# Shaping a minibinder against a bacterial Suppressor of fused domain protein

The target is a bacterial Suppressor of fused domain protein.

Target sequence: MSISAENKALHRYLSTLLGSGKVHRYWDEAEESSIDILEIKDVPAPKVTTWATIGLSDAQTGLTVTGVPLRVEFIFSSMTVNSRAPNILATCAFNVINSKMKSEPGVIYPRVIEMYYKNIDVAHVLLGNPYLWDMETQKFDTKVVAWLVAVPISGAEHAFADDKGVDHLERALEARKVDIFNLRRKSIF

Starting binder sequence: MNEEIKRAFDDFLLTFDYEGDDMSPEEKAERVAEYKAFKEEIAEELGDDATLEEYDAKVEELKNR

Predicted starting complex, target first:
């Protein structure tokens, strides 16, 4: 199938912002849906790989902005040794594509990381606003595309967010300079 | 037939499809056809025991044509 002009534009934007990399296609278990994921090694730091979806914004979110659909793409940065990081990101994408889960800042996808790594404190994914780069919303005639970062969080961090709000959790993670690239990091609570 | 090589080739074509901004659609289709034909040649030459390194070397030969 041909790649849409919008998805080529997303690829160009990501490549300009993050650097060149390989594009991989991931399929769900039924092999009925797919998602393309851009791999960019050594960004933002050596031995860290950034993964970004291309084409998740073809899926409806049920949201609109300025009279057009609001869509999303996901970004996930993780230590390069975490070889299942793209599988984590693809699972997050299929939550939207196949299960119509919400895709907004502050949403938590439970137990996604736990599917790929056992005995791990950061079992869940928080969708947040990008903070590693100044990422610009991409505007097309047919849709507006926002960027969301997948942030691994623990059950205790999830509970803190439920109690105090996601904004408070994000500030706490930032203030303590949490190494979000390390899937074996300890919970801050 | 090596599954790793097959996946690497599929990723190569997919990446090329995204990157080919400065080619006409016709030029792009011709290059894809050349790459697919070359895949069959590489598969015959390297066989089932080929490594990703050997495969990558052959792909670079194609890029330099």
């Amino acid at each position: 199938m041909s790649i849409s002009a919008e998805n080529k534009a997303l690829h160009r934007y990501l490549s300009t912002l993050l650097g060149s990399g390989k594009v991989h296609r991931y399929w769900d278990e039924a092999e009925e849906s797919s998602i393309d994921i851009l791999e960019i090694k050594d960004v933002p730091a050596p031995k860290v790989t950034t993964w970004a979806t291309i084409g998740l914004s073809d899926a409806q979110t049920g949201l609109t902005v300025t009279g057009v659909p609001l869509r999303v793409e996901f970004i996930f940065s993780s230590m390069t040794v975490n070889s299942r990081a793209p599988n984590i990101l693809a699972t997050c994408a299929f939550n939207v594509i196949n299960s119509k889960m919400k895709s907004e800042p502050g949403v938590i996808y439970p137990r996604v990381i736990e599917m790929y790594y056992k005995n791990i404190d950061v079992a869940h994914v928080l969708l947040g606003n990008p903070y590693l780069w100044d990422m610009e919303t991409q505007k097309f005639d047919t849709k507006v595309v926002a960027w969301l970062v997948a942030v691994p969080i623990s059950g205790a961090e999830h509970a803190f967010a439920d109690d105090k709000g996601v904004d408070h959790l994000e500030r706490a993670l930032e203030a303590r300079k949490v190494d979000i690239f390390n899937l074996r990091r300890k919970s801050i609570f | 037939m090596n599954e790793e090589i097959k996946r690497a080739f599929d990723d190569f074509l997919l990446t090329f499809d995204y990157e080919g901004d400065d080619m006409s659609p016709e030029e792009k289709a011709e290059r894809v056809a050349e790459y697919k034909a070359f895949k069959e040649e590489i598969a015959e030459e390297l066989g089932d025991d080929a490594t990703l390194e050997e495969y990558d070397a052959k792909v670079e030969e194609l890029k330099n044509r």

Nothing here has been measured; every structure and outcome is a computed prediction.

## The first helix and its surroundings

Q: In round 1, the reference (the best design so far) is the starting binder. Are the binder swaps T15E+D21S bad news for binding?

A: Yes, predicted binding suffers badly. On the binder's first helix, T15 hydrogen-bonds to the backbone of target V23, and D21 forms a salt bridge with target R12. Glutamate lacks threonine's hydroxyl and serine has no charge, so either swap could explain why the variant finds no reliable placement.

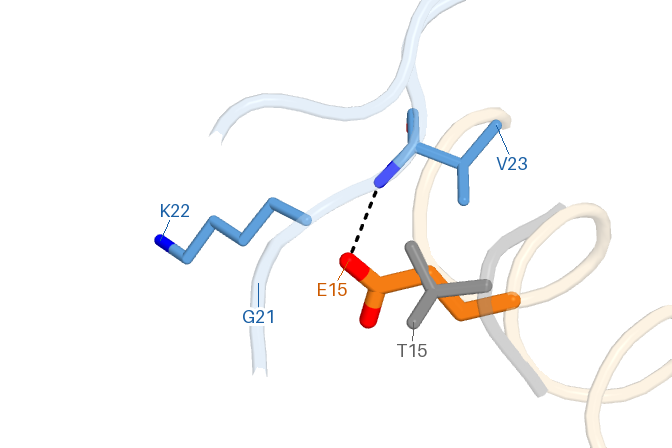
T15E near target G21, K22 and V23, with the old side chain gray, the new one orange and target residues blue. Here and below, any dashes link polar atoms that lie close in one sampled model; the text follows the consensus of the predictions, so the two can differ.

Q: Can you tell whether D11H+L14T+Y18S affects binding in round 2?

A: It seems to: modelled binding weakens sharply, and the binder's position becomes uncertain. In the reference, binder D11 hydrogen-bonds to target H24, while binder L14 rests on the target's strand residues V23, H24, R25 and D36. Binder Y18 nestles among target I3, N7, H11, V23 and I54 and hydrogen-bonds to target D36. Small polar replacements at 14 and 18 probably leave this surface uncovered.

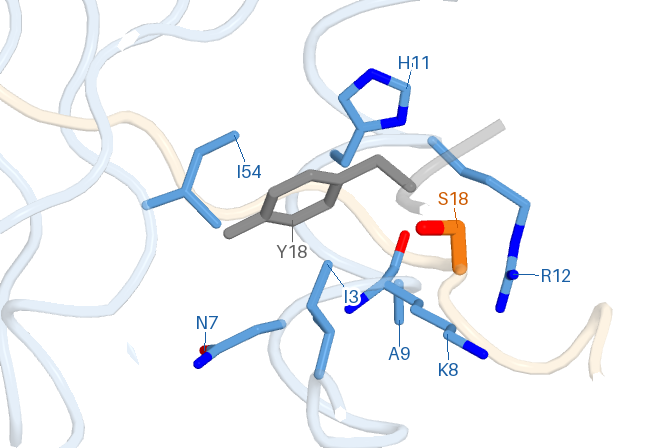
Y18S, laid onto the reference pose, with target I3, N7, H11 and I54.

Q: What would you expect from G20L+I42Q in round 3?

A: Expect much stronger binding, probably; this becomes the reference. Neither position holds a steady target contact before or after. Elsewhere, binder D17 gains a salt bridge to target K8, and binder D22 replaces D21 as the partner of target R12. Binder Y18 loses touch with target N7, and binder R65 approaches the similarly charged target K8. Leucine favors a helix more than glycine does and may steady this stretch, but its effect cannot be separated from that of I42Q.

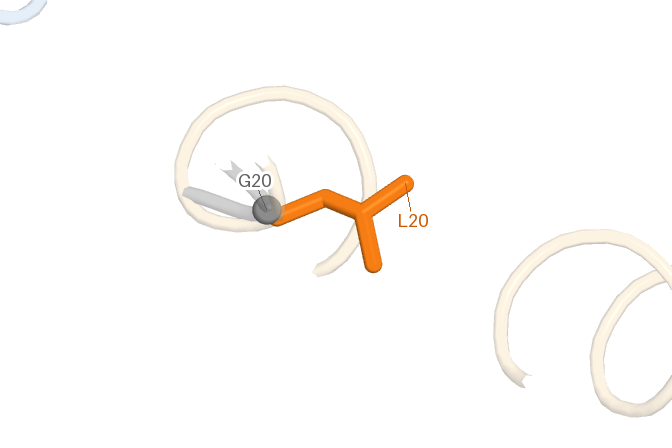
G20L, with no target residue near enough to draw.

## The central patch and its rim

Q: Does L14F+Y18W+E19D compromise binding relative to the reference in round 4?

A: Yes, severely, according to the prediction, which offers no trustworthy arrangement. Binder L14 and Y18 both lie against target V23 and D36, whereas binder E19 only grazes target H11 and G21. The larger rings may fit the central patch poorly despite being hydrophobic.

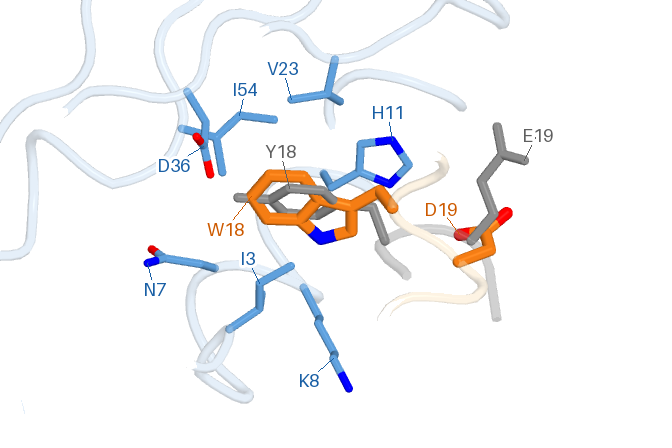
Y18W+E19D with target I3, H11, V23, D36 and I54.

Q: How would L14D+D17F+D22W change the interaction in round 5?

A: It is predicted to weaken it greatly. The binder sits differently: D14 loses the strand contacts that leucine makes, and F17 gives up aspartate's hold on target I3 and K8. Binder position 22 leaves target R12, and its tryptophan lies against target I3, H11, V23, D36 and I54, the patch binder Y18 occupies in the reference. Covering that patch with another ring apparently cannot make up for the losses.

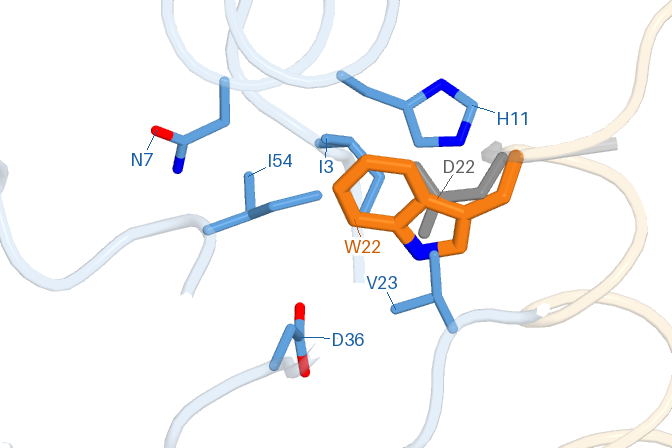
D22W, with the old binder laid onto the new pose, among target I3, H11, V23, D36 and I54.

Q: Frankly, is R7I+L14H+D17E bad news in round 6?

A: Yes, computed binding suffers heavily, although new contacts appear. Binder position 7 trades a glancing touch on target Y26 for packing against target W27. Binder H14 touches target I3 and R25 and hydrogen-bonds to target D36, but loses target V23 and H24. Binder E17 keeps target I3 and exchanges target K8 for a hydrogen bond to target S2. The added polar bonds may be poor compensation for leucine's fit.

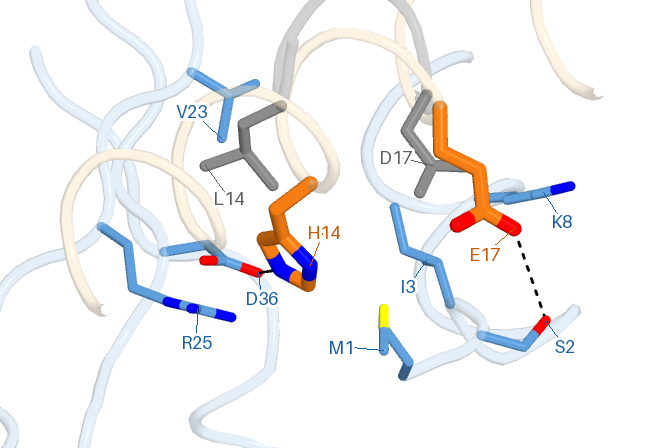
L14H+D17E with target S2, I3, K8, V23, R25 and D36.

## The second helix behind the interface

Q: Does K28L+F38L affect how the binder holds the target in round 7?

A: It seems to: predicted binding falls steeply. Neither position has a lasting target contact in either design, yet the binder shifts and its D17 loses the salt bridge to target K8. Removing the phenylalanine ring might disturb the binder's own packing, but the contacts do not establish a cause.

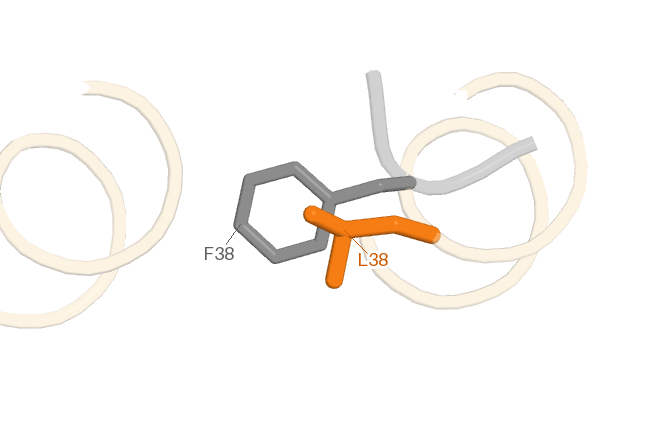
F38L, with no target residue within drawing range.

## The target's strands and neighboring helix

Q: What would you expect if L14F+T15E were applied in round 8?

A: Expect far weaker binding, likely, with no dependable docking. Binder L14 and T15 both meet target V23, one through packing and the other through a hydrogen bond to its backbone. A rigid ring and a longer, charged side chain may each obstruct that close approach.

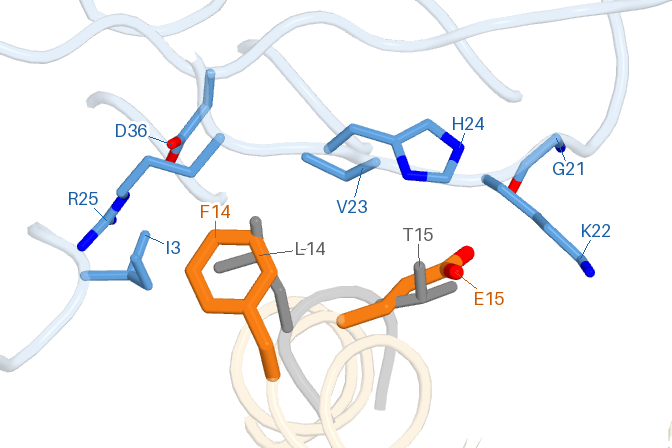
L14F+T15E beside target V23, H24, R25 and D36.

Q: In round 9, does D17N+Y18W+D22N compromise binding?

A: Yes, greatly in the model, which cannot place the binder with confidence. The amides remove the charges that pair binder D17 and D22 with target K8 and R12. Tryptophan also lacks the hydroxyl that binder Y18 offers target D36, so both rim and center may suffer.

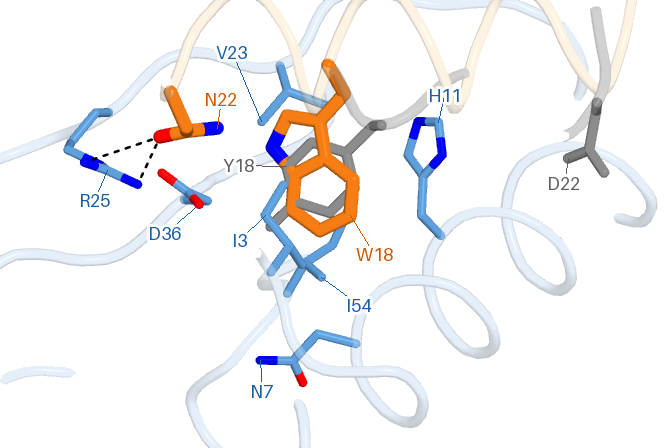
Y18W+D22N with target I3, H11, V23, D36 and I54.

Q: How would round 10's L14D+D17E+D21S change the interaction?

A: It would be expected to weaken it drastically, and no clear binding geometry emerges. Aspartate at binder position 14 would replace hydrophobic packing with a negative charge beside target D36. Serine also removes the salt bridge that binder D21 makes with target K8 in this reference. Any part played by D17E is hidden among these changes.

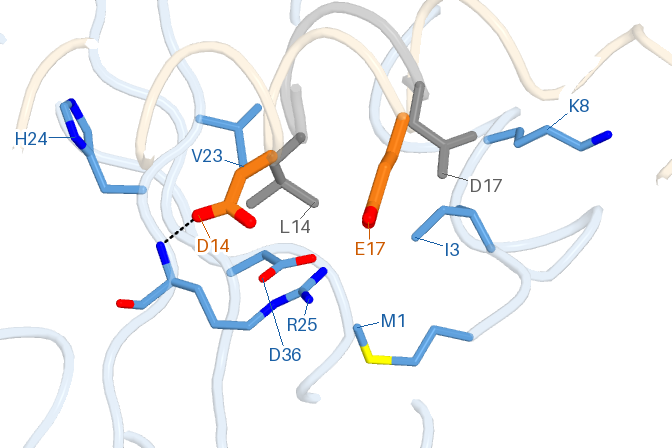
L14D+D17E near target I3, K8, V23, H24, R25 and D36.

Q: Plainly put, is L14F+Y18W+D21P bad news in round 11?

A: Yes, predicted binding drops a long way, and the placement is unresolved. The central packing residues are enlarged as in round 4. Proline additionally removes the charge facing target K8 and may distort the binder's helix, since it has no backbone amide hydrogen.

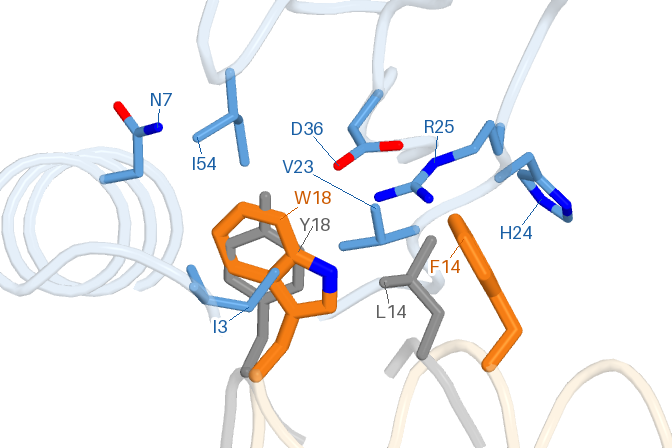
L14F+Y18W among target I3, V23, H24, D36 and I54.

Q: Can you say whether D17E+K28L+A43G affects binding in round 12?

A: It seems to: predicted binding improves, and this design becomes the reference. Binder E17 still leans on target I3 but loses aspartate's salt bridge and backbone hydrogen bond with target K8, so those links appear dispensable. Binder positions 28 and 43 still have no steady target contact, while binder D22 adds packing against target R12. That may help, though no swap can be credited alone. D17E and K28L both appear in earlier losing rounds, which shows why a combination's result cannot be assigned to each member.

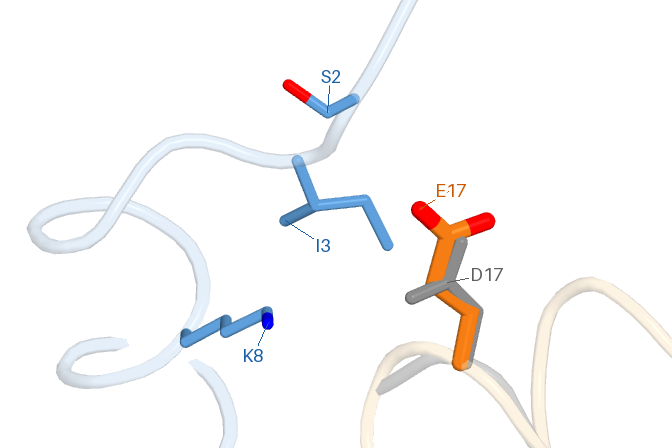
D17E beside target S2, I3 and K8.

## Along the binder's contact helix

Q: What should you expect from L14N+Y18F in round 13?

A: Expect much weaker binding, likely, without a settled position on the target. Phenylalanine keeps binder Y18's ring but cannot hydrogen-bond to target D36, and asparagine puts a polar group where binder L14 covers the strands. Since both change together, the hydroxyl's own worth remains unknown.

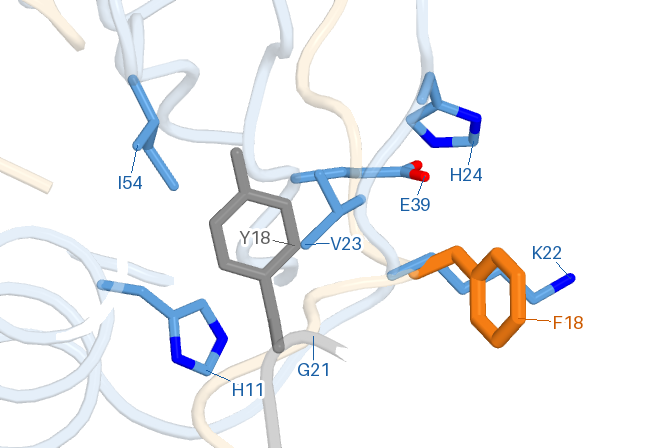
Y18F, laid onto the reference pose, with target H11, V23, H24 and I54.

Q: Does R7K+E17D+L20G compromise binding in round 14?

A: Yes, the computed loss is large, and no convincing complex forms. In the reference, binder R7 merely brushes target R25 and Y26, binder E17 meets target I3, and binder L20 has no steady partner. Restoring glycine may loosen the helix, which would agree with round 3, but the other swaps could also contribute.

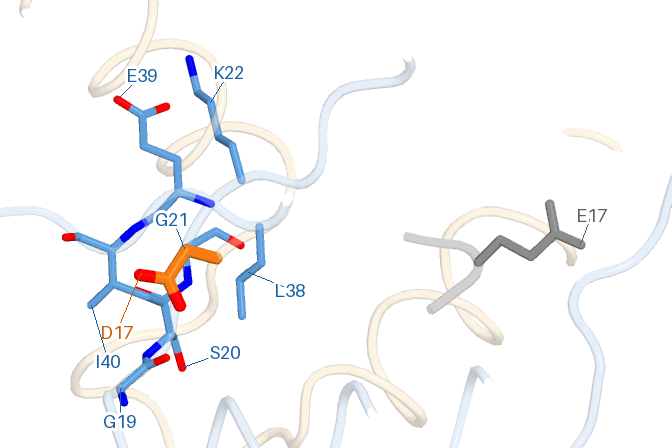
E17D, laid onto the reference pose, with target G21, K22, L38 and E39.

Q: How would L14F+D22V alter the interaction in round 15?

A: It would weaken it greatly, by prediction, leaving the docking in doubt. Valine cannot keep binder D22's salt bridge to target R12. Phenylalanine again replaces binder L14 against the strands, and its repeated presence in large losses suggests a poor fit without proving one.

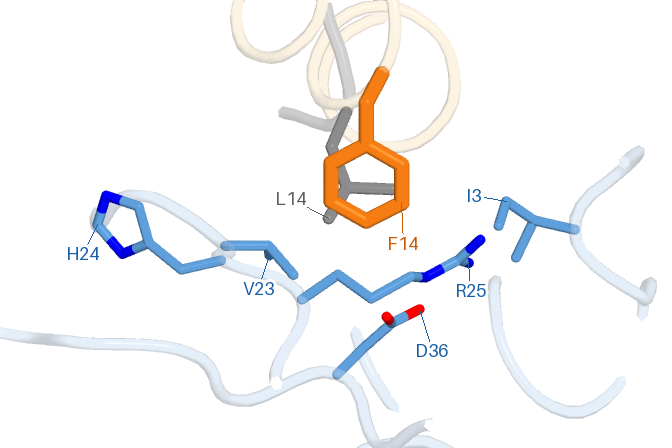
L14F with target I3, V23, H24, R25 and D36.

Q: Honestly, is R7L+Y18I bad news in round 16?

A: Yes, modelled binding suffers severely, with no credible placement. Binder R7 has only faint contacts to lose, making Y18I the likelier cause. Isoleucine is hydrophobic, but lacks both the broad ring that reaches across target I3, H11, V23 and I54 and the hydroxyl for target D36.

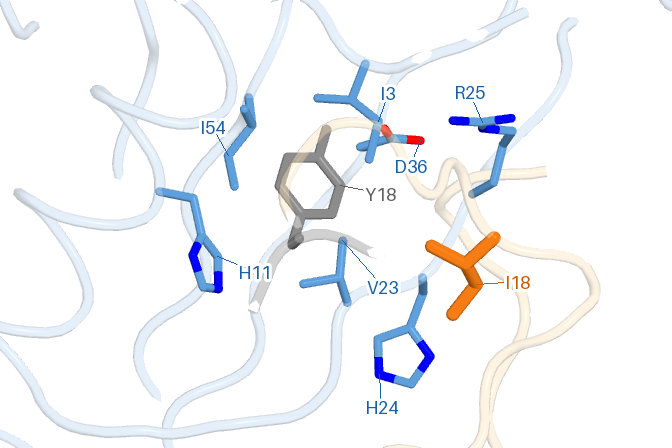
Y18I, laid onto the reference pose, with target I3, H11, V23, D36 and I54.

Q: Does E17D+E19I make a difference in round 17?

A: It seems to: predicted binding is far weaker. The shorter binder D17 only skims target I3 and K8, where glutamate rests against I3. Binder I19 keeps a faint touch on target H11 and loses the one on target G21. Binder R65 also moves clear of target K8, which ought to ease repulsion. Reduced packing may matter, but these modest changes do not fully explain so large a loss.

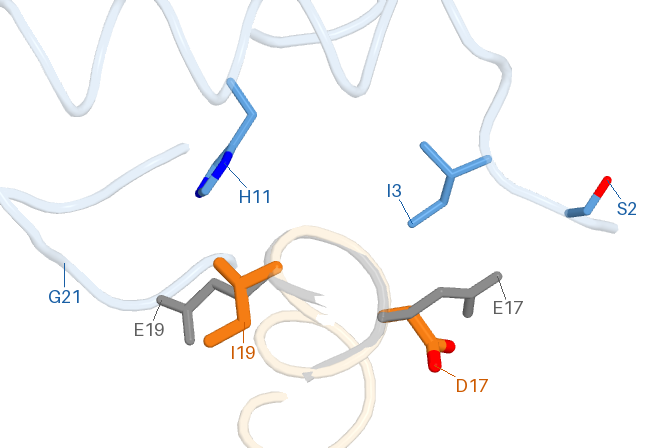
E17D+E19I with target S2, I3, H11 and G21.

Q: What would you expect from T15E+Y18H in round 18?

A: Expect much weaker binding, probably, and no well-defined bound arrangement. Glutamate replaces the binder threonine that bonds to the backbone of target V23. Histidine is smaller and more polar than tyrosine, and may neither fill the central patch nor reach target D36.

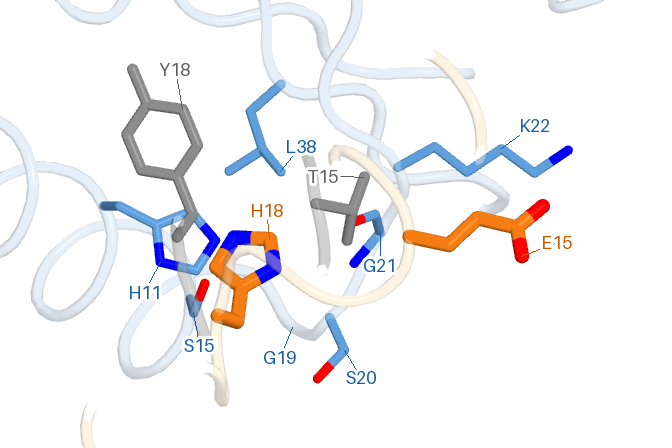
T15E+Y18H, laid onto the reference pose, with target H11, S15, G21 and K22.

## The whole interface

The best design by prediction comes from round 12. It carries G20L+I42Q and D17E+K28L+A43G, ranks far above the start, and has a confidently modelled interface.

Final binder sequence: MNEEIKRAFDDFLLTFEYELDDMSPEELAERVAEYKAFKEEQGEELGDDATLEEYDAKVEELKNR

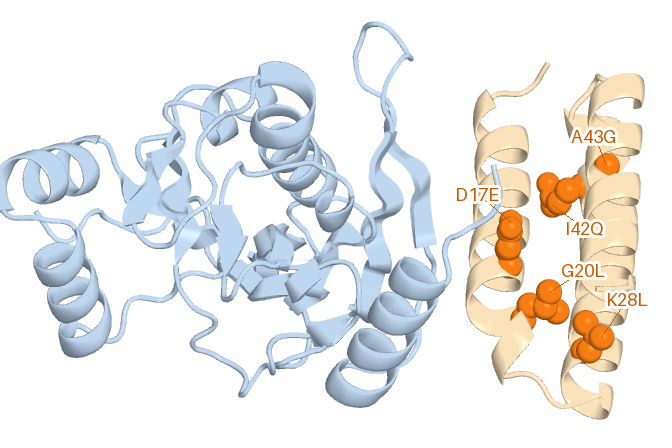
The final complex, with the target pale blue, the binder pale orange and side chains that differ from the start as orange spheres.

The predictions favor a binder helix with leucine at 14 against target V23, H24, R25 and D36, and tyrosine at 18 covering target I3, H11, V23 and I54 while hydrogen-bonding to D36. Alongside them, binder D11 and T15 supply short polar side chains for target H24 and the V23 backbone.

At the rim, they favor acidic residues. Binder E17 lies against target I3, and binder D21 and D22 pair with target K8 and R12, respectively. Leucine at binder position 20 may support this stretch indirectly, while binder R65 remains near target K8 as a possible source of repulsion.

No swap is tested alone, so the cautions are inferences from combinations. The predictions favor avoiding aromatic, polar or charged replacements for binder L14, substitutes for Y18, glutamate at 15, glycine at 20, and loss of the negative charges at 21 and 22.